Scientist: The target is a PqqD family protein from an unclassified Labrys: MSDDTKLLFKQSIDVESNELPDGYVVHDRARDKVHFLNLTAAILFELCNGRNTVTAMEEFLQKHFDLPHAPTTEVESCLADLQSQGLIERIQAEAV

The starting design is an 81-residue minibinder: MKISKKTIKAFIEIGKKYPKDLSKEQLKEIREIIIEAFKGEPEPEIREELIEVGEKLGIMEVVENPNPWGIAYYLEFKEIN

Predicted starting complex, target first:
């Protein structure tokens, strides 16, 4: 059973999102907020489907943007922002 | 609820011209119109005008995020008392 590499996230069910040419708009009526996600935050938001580890998300973005290093700090900061605003939720991965 | 572009523009014009003359009930109506307008994926120019009017009327606040990988900004809507 893996440990901290099993940190998973999924999008909150209480928000409504719509794709824009330059990112996403996420409407959170429960909190009376409308969030505008830039492209990288929008990609991470989409990847929060309960099946991607944080490491997998970092590798996806490194490849997608042809980055010289995995964007570990940037991804973790973005996920923390999304979580603190209630747009994603942390879930626990369990062995089947 | 779907709101026409013409209606959105009319409320933008009212908010720009008469910001201090609006009743509580009118402000509540404009607040809901702005919230609903963002569900319809408004054009960039309309988004900018909605934000400007909403701040001017005191019905919302723009909060910018300095993190280039995070949320670019968000609108925090205020209650009308």
């Amino acid at each position: 059973m893996s440990d901290d590499t099993k940190l998973l996230f999924k999008q909150s069910i209480d928000v409504e999102s719509n794709e824009l040419p330059d990112g996403y708009v996420v409407h959170d009526r429960a909190r009376d907020k409308v969030h505008f996600l830039n492209l990288t935050a929008a990609i991470l938001f989409e990847l929060c489907n309960g099946r991607n580890t944080v490491t997998a998300m970092e590798e996806f973005l490194q490849k997608h943007f042809d980055l010289p290093h995995a964007p570990t700090t940037e991804v973790e900061s973005c996920l923390a922002d999304l979580q603190s605003q209630g747009l994603i939720e942390r879930i626990q991965a369990e062995a089947v | 609820m779907k709101i026409s572009k013409k209606t959105i523009k009319a409320f933008i014009e009212i908010g720009k011209k008469y910001p201090k003359d609006l009743s509580k009930e009118q402000l509540k109506e404009i607040r809901e119109i702005i919230i609903e307008a963002f569900k319809g994926e408004p054009e960039p120019e309309i988004r900018e005008e909605l934000i400007e009017v909403g701040e001017k009327l005191g019905i919302m606040e723009v909060v910018e995020n300095p993190n280039p990988w995070g949320i670019a900004y968000y609108l925090e809507f205020k209650e009308i008392n």

Where do they meet?

Colleague: The binder's second strand, A72 to F77, pairs through backbone hydrogen bonds with target D32, V34 and F36. In the preceding loop, binder W69 nestles among target T40, L61, L67, P71 and E74, while binder I71 lies against target H35, L37, L82 and Q85. The binder's second helix covers the target's sheet, adding salt bridges to target R29 and D32. All structures and binding effects here are computed, and none has been tested experimentally.

Scientist: What happens in the first trial, with binder mutations E41→V + A72→F?

Colleague: Predicted binding is essentially unchanged, so the starting design stays. Valine touches target L20, as glutamate does. Binder F72 gains contact with target L37 and D81 but loses the backbone bond to target F36, possibly an even trade.

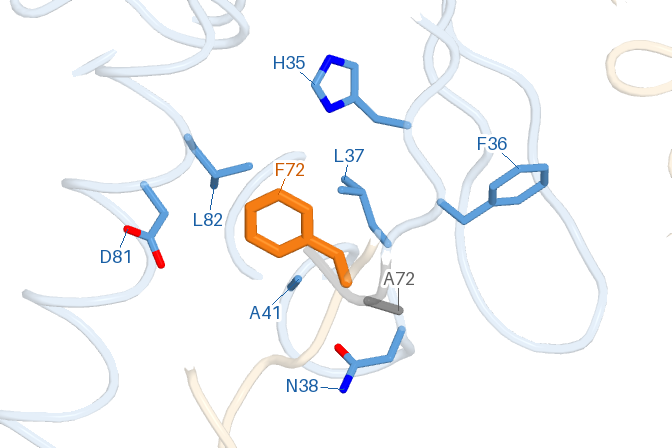
A72→F near target F36, L37 and D81, with the old side chain gray, the new one orange and target residues blue. These views use one predicted model apiece and draw its polar contacts as dashes; the description keeps to bonds found in a majority of the models.

Scientist: And W69→V + F77→K?

Colleague: Predicted binding is reduced. The variant has no reliable pose, so its contacts are unknown. Valine is probably too small for tryptophan's pocket, and lysine replaces a ring that rests on target D32 and V34.

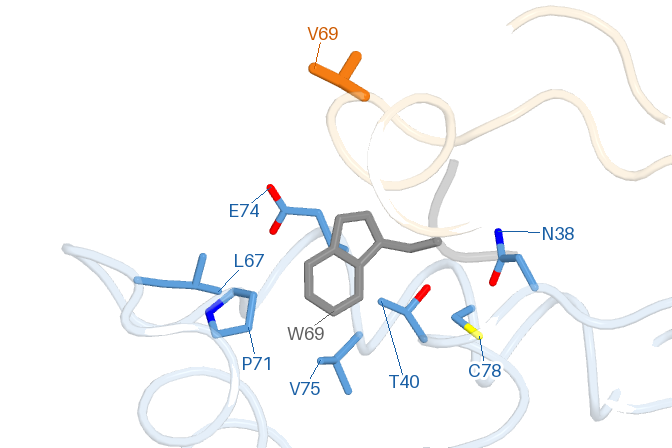
W69→V, overlaid on the earlier pose, near target T40, L67, P71 and E74.

Scientist: What about F38→R + P68→K + Y73→W?

Colleague: Predicted binding is weaker, and the binder's placement is uncertain. Originally, binder F38 and Y73 both lean on target F36, while binder P68's backbone bonds to target N38. Arginine may suit that hydrophobic patch poorly, though any of the three could be responsible.

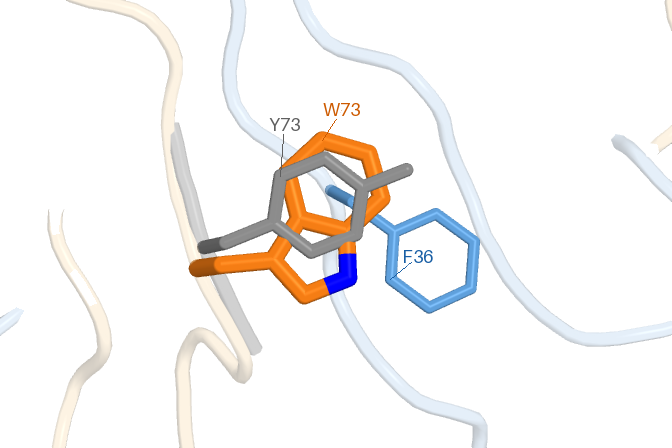
Y73→W beside target F36.

Scientist: How does E32→D + I35→A + F77→H fare?

Colleague: It is predicted to diminish binding, with no dependable pose. The shorter helix side chains may fail to reach target R29 and H27, and histidine offers target V34 a more polar ring than phenylalanine does.

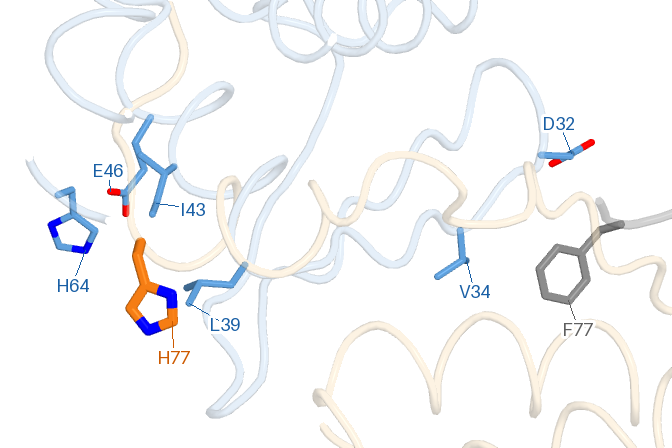
F77→H, overlaid on the earlier pose, near target D32 and V34.

Scientist: And R47→E + N67→R + Y73→M?

Colleague: Predicted binding is reduced. The mutations replace two residues touching target F36 and an asparagine that hydrogen-bonds to target S77 and D81. What the replacements do is unclear, because the binder cannot be placed reliably.

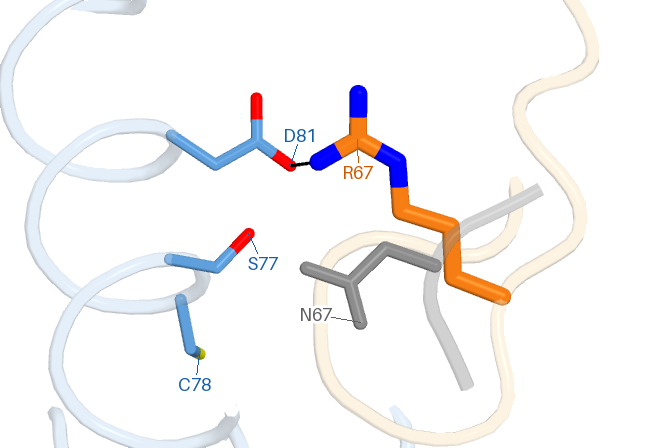
N67→R near target S77, C78 and D81.

Scientist: What does F38→M + P42→S do?

Colleague: Predicted binding is much stronger, making this the best design so far. In the second helix, phenylalanine's packing against target V34 and F36 gives way to methionine's light touch on target V25 and V34. Binder S42 meets target P21, whereas proline has no steady partner, and binder P68 gains a backbone bond to target T40. Added flexibility may help the binder settle, but neither mutation is tested alone.

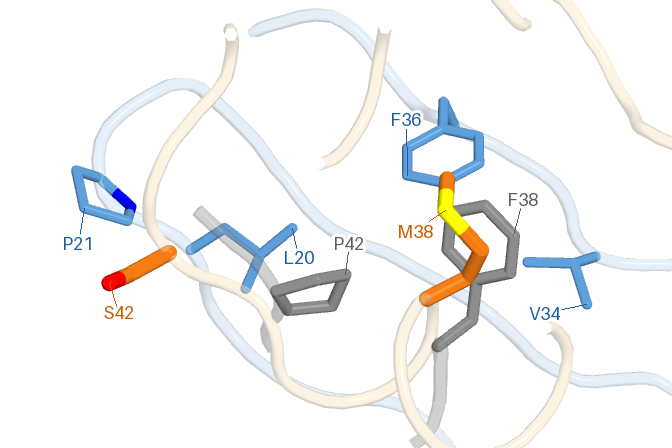
F38→M + P42→S near target L20, P21, V34 and F36.

Scientist: Building on that, what about W69→T + G70→L + Y74→H?

Colleague: The modelled interface deteriorates sharply. Threonine only grazes target N38 and S77, giving up tryptophan's pocket, and histidine loses tyrosine's contact with target Q85. Leucine adds packing against target T40, A41 and C78, apparently too little to compensate.

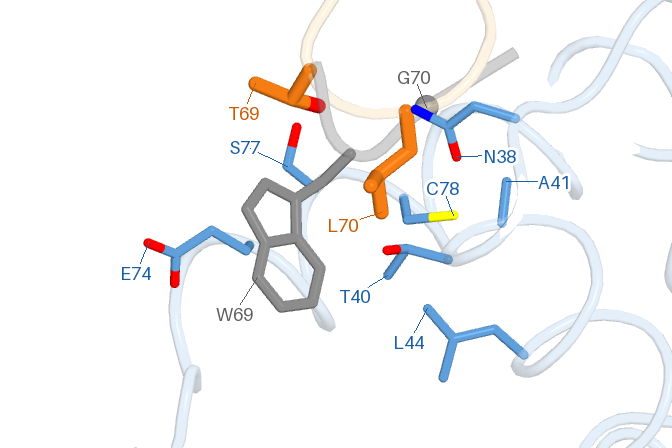
W69→T + G70→L near target N38, T40, A41, S77 and C78.

Scientist: And R47→Y + Y73→W + L75→Y?

Colleague: Predicted binding is far weaker, with no trustworthy pose. Tyrosine cannot reproduce binder R47's salt bridge to target D22, and the larger strand residues may crowd the pairing with target V34 and F36.

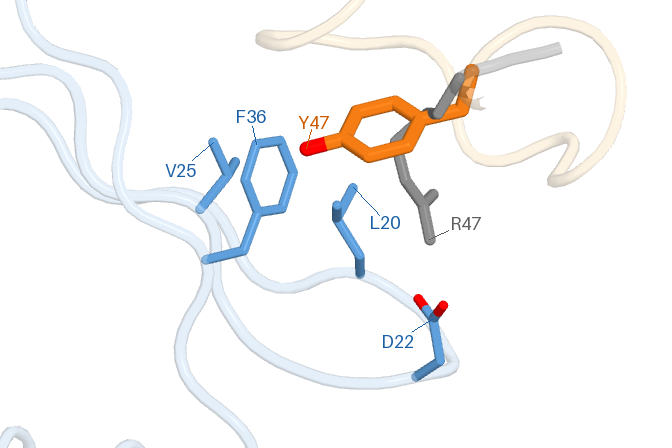
R47→Y, overlaid on the earlier pose, near target D22 and F36.

Scientist: What comes of R31→D + S42→W?

Colleague: Predicted binding is greatly reduced. The salt bridge to target D32 and the contact with target P21 both disappear, and neither new residue finds a steady partner. Aspartate may also be repelled by target D32.

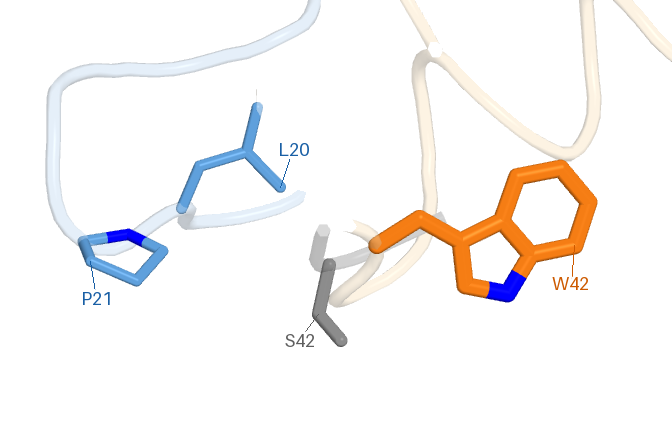
S42→W near target L20 and P21.

Scientist: How about N65→K + G70→W?

Colleague: The modelled interface deteriorates badly. Asparagine's hydrogen bond to target D81 and glycine's backbone bond to target N38 give way to glancing contacts. Binder W69 and I71 also lose some packing, suggesting that the loop is disturbed.

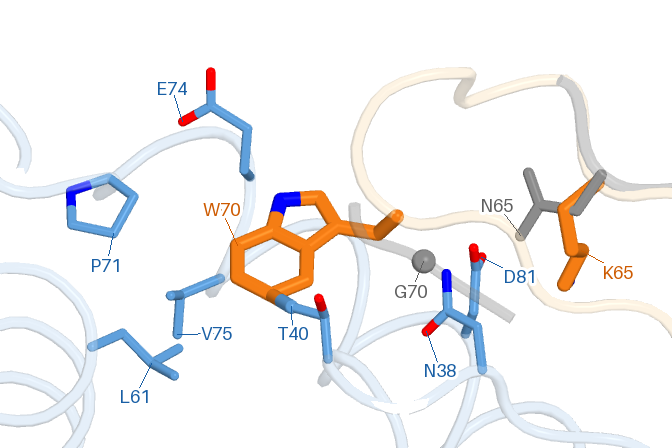
N65→K + G70→W near target N38 and D81, with the old binder overlaid on the new pose.

Scientist: And I35→T + G70→Q?

Colleague: Predicted binding is weaker. Threonine still touches target H27, and glutamine keeps the backbone bond to target N38 while reaching target S77 and D81. Salt bridges form with target R29, but binder R31 loses target D32 and binder N67 loses target S77. These mixed changes do not clearly explain the result.

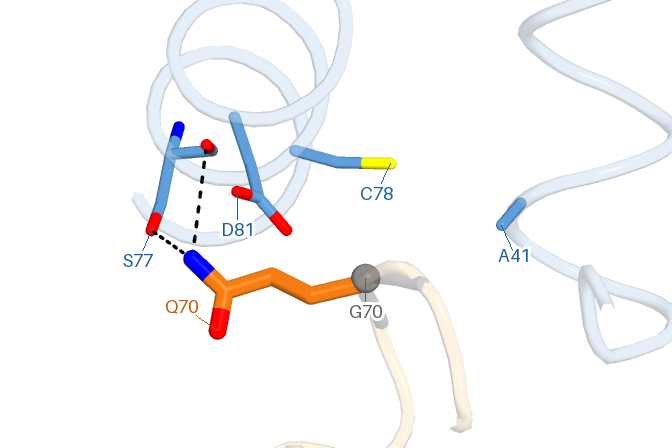
G70→Q near target A41, S77, C78 and D81.

Scientist: What happens with K39→Q + L75→E?

Colleague: The pair is predicted to diminish binding greatly, leaving the pose unresolved. Glutamine lacks the charge for lysine's salt bridge to target E16. Glutamate puts a charge where leucine lies against target V34, which is probably costly on a nonpolar surface.

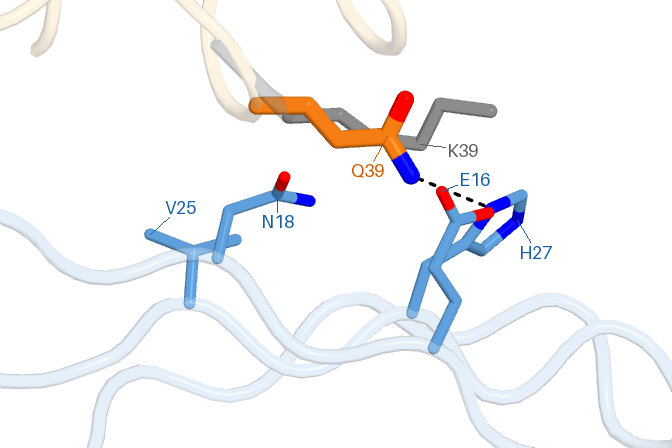
K39→Q near target E16, N18 and H27.

Scientist: And R31→K + M38→Y + E76→P?

Colleague: Predicted binding is reduced. Lysine keeps the bridge to target D32, tyrosine packs more fully than methionine against target V25 and V34, and proline still touches target K33. Binder R47 loses target F36. Proline generally suits strands poorly, but the contacts single out no cause.

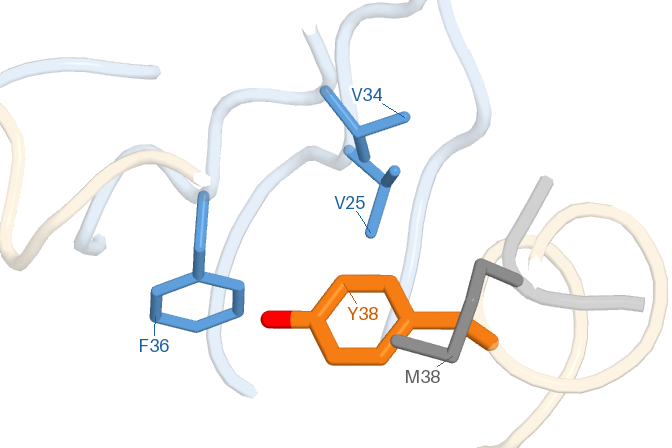
M38→Y near target V25, V34 and F36.

Scientist: What about L57→V + E76→S?

Colleague: Predicted binding is improved, and both mutations are carried forward. Binder position 57, in the third helix, has no steady target contact before or after. Serine only brushes target D32 and K33, whereas glutamate rests against the latter. Binder M38 now sits more snugly on target V25 and V34, which may help, but other contacts vanish, including binder S42's with target P21, so the reason is uncertain.

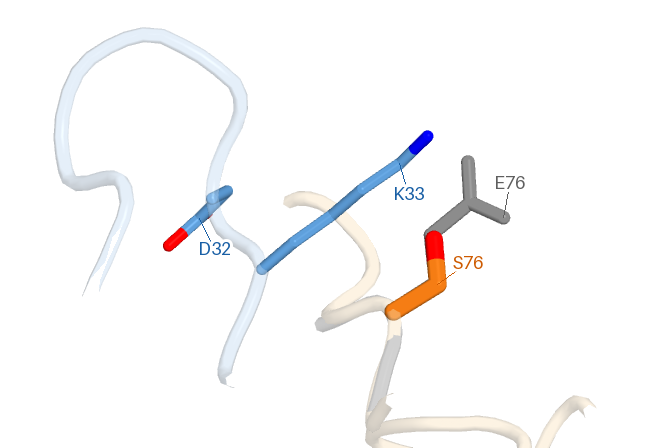
E76→S beside target D32 and K33.

Scientist: From there, what does R31→F + G70→E + Y74→F do?

Colleague: Predicted binding is much weaker, and no reliable pose emerges. The mutations remove the charge that pairs with target D32 and the hydroxyl of a ring lying on target K33, H35 and Q85. Glutamate may also strain the loop where glycine bonds to target N38.

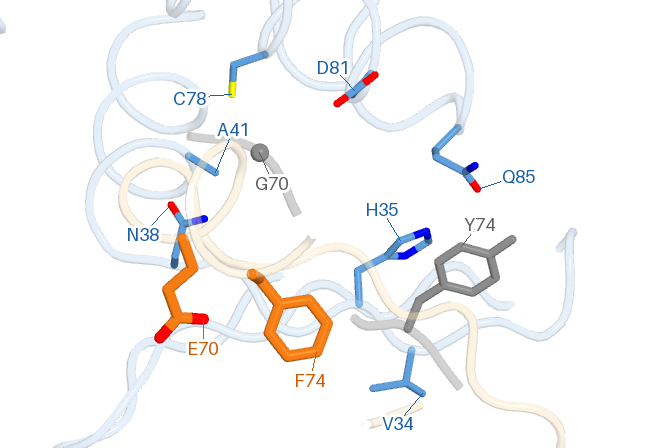
G70→E + Y74→F, overlaid on the earlier pose, near target H35, N38, D81 and Q85.

Scientist: And N67→S + F77→L?

Colleague: Predicted binding is sharply reduced, with the placement in doubt. Serine may be too short for asparagine's bonds to target S77 and D81, and leucine may fit against target D32 less well than a flat ring.

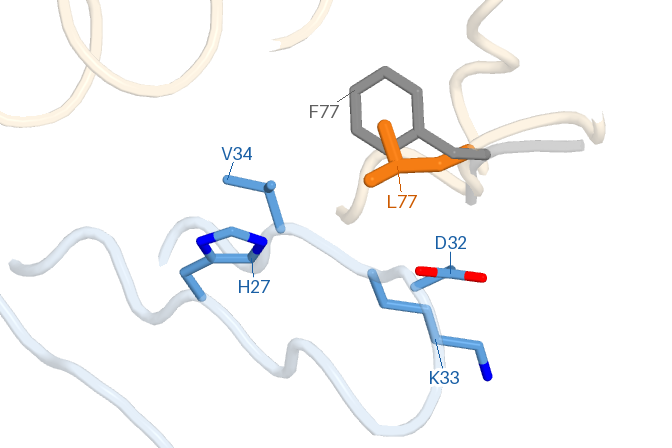
F77→L near target H27, D32, K33 and V34.

Scientist: How does N67→T + P68→L fare?

Colleague: It is predicted to diminish binding severely, and the new contacts cannot be established. The original pair hydrogen-bonds to target S77, D81 and N38. Introducing branched threonine and removing proline's rigidity could reshape that loop.

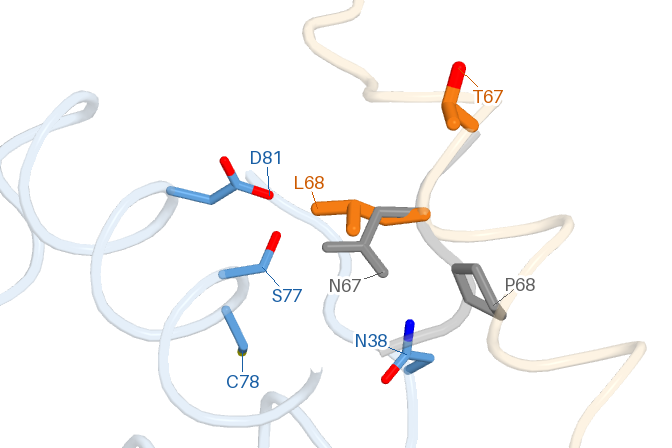
N67→T + P68→L, overlaid on the earlier pose, near target N38, S77 and D81.

Scientist: What about N67→L + P68→T + W69→Y?

Colleague: The modelled interface deteriorates greatly, and the pose changes. The new leucine takes over tryptophan's pocket, threonine bonds to target T40, and tyrosine merely skims target N38. Filling the pocket from another position apparently cannot replace the original arrangement.

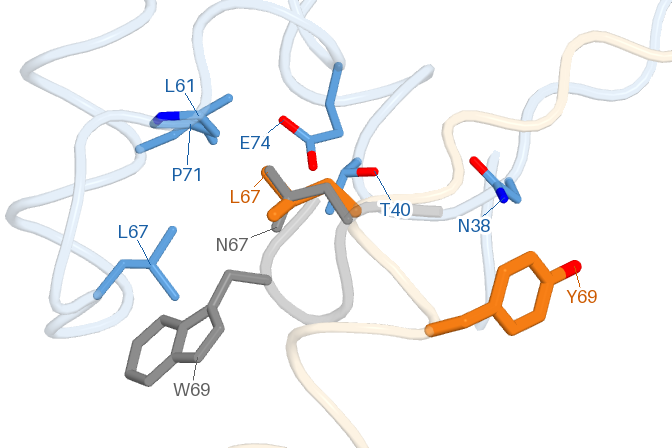
N67→L + W69→Y near target N38, T40, L61 and L67, with the old binder overlaid on the new pose.

Scientist: And F11→Y + R31→K + E41→F?

Colleague: Predicted binding is stronger, giving a new best design so far. Lysine preserves arginine's salt bridge to target D32, and binder S76 now rests against target K33. Binder positions 11, in the first helix, and 41, in a loop, have no steady target contact before or after, so the contacts explain little of the gain.

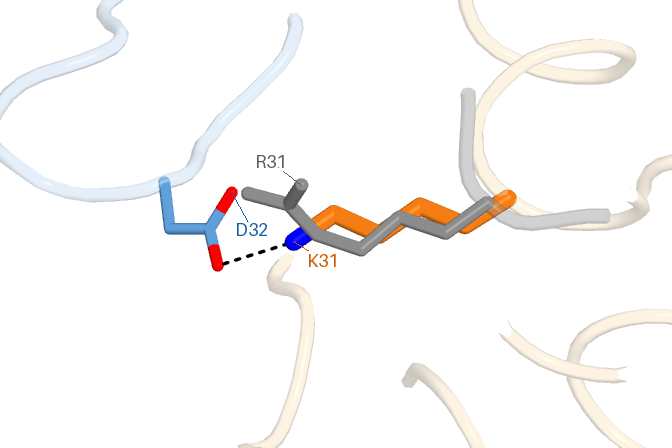
R31→K beside target D32.

Scientist: Which design is best overall?

Colleague: The one carrying F11→Y + R31→K + F38→M + E41→F + P42→S + L57→V + E76→S, whose predicted binding is far stronger than the starting design's: MKISKKTIKAYIEIGKKYPKDLSKEQLKEIKEIIIEAMKGFSEPEIREELIEVGEKVGIMEVVENPNPWGIAYYLSFKEIN

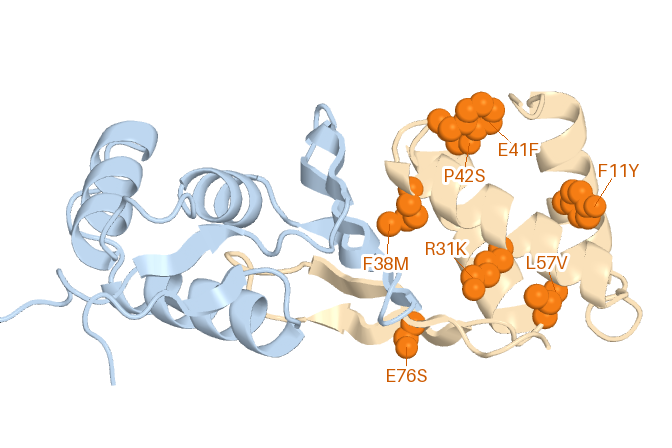
The final complex, with the target pale blue, the binder pale orange and side chains that differ from the start as orange spheres.

Scientist: What does this target want from a binder?

Colleague: The predictions favor a strand paired with target D32, V34 and F36, with aromatic binder Y73, Y74 and F77 and hydrophobic binder L75. Ahead of it, they favor binder W69 in its largely nonpolar pocket, binder I71 against target L37 and L82, and asparagines at binder 65 and 67 bonding to target D81 and S77. Binder P68 and G70 supply backbone bonds to target N38.

On the binder's helices, the preferred pattern is flexible, nonpolar methionine at 38, isoleucine at 35 against target H27, and positive side chains at 31, 39 and 47 facing target D32, E16 and D22, respectively.

The predictions argue against removing those charges, putting charge on the hydrophobic patch at target V34 and F36, or replacing binder F77. Every trial altering binder 67 through 70 also weakens predicted binding, even when it adds contacts. Because the mutations come in groups, these preferences for individual positions remain inferences.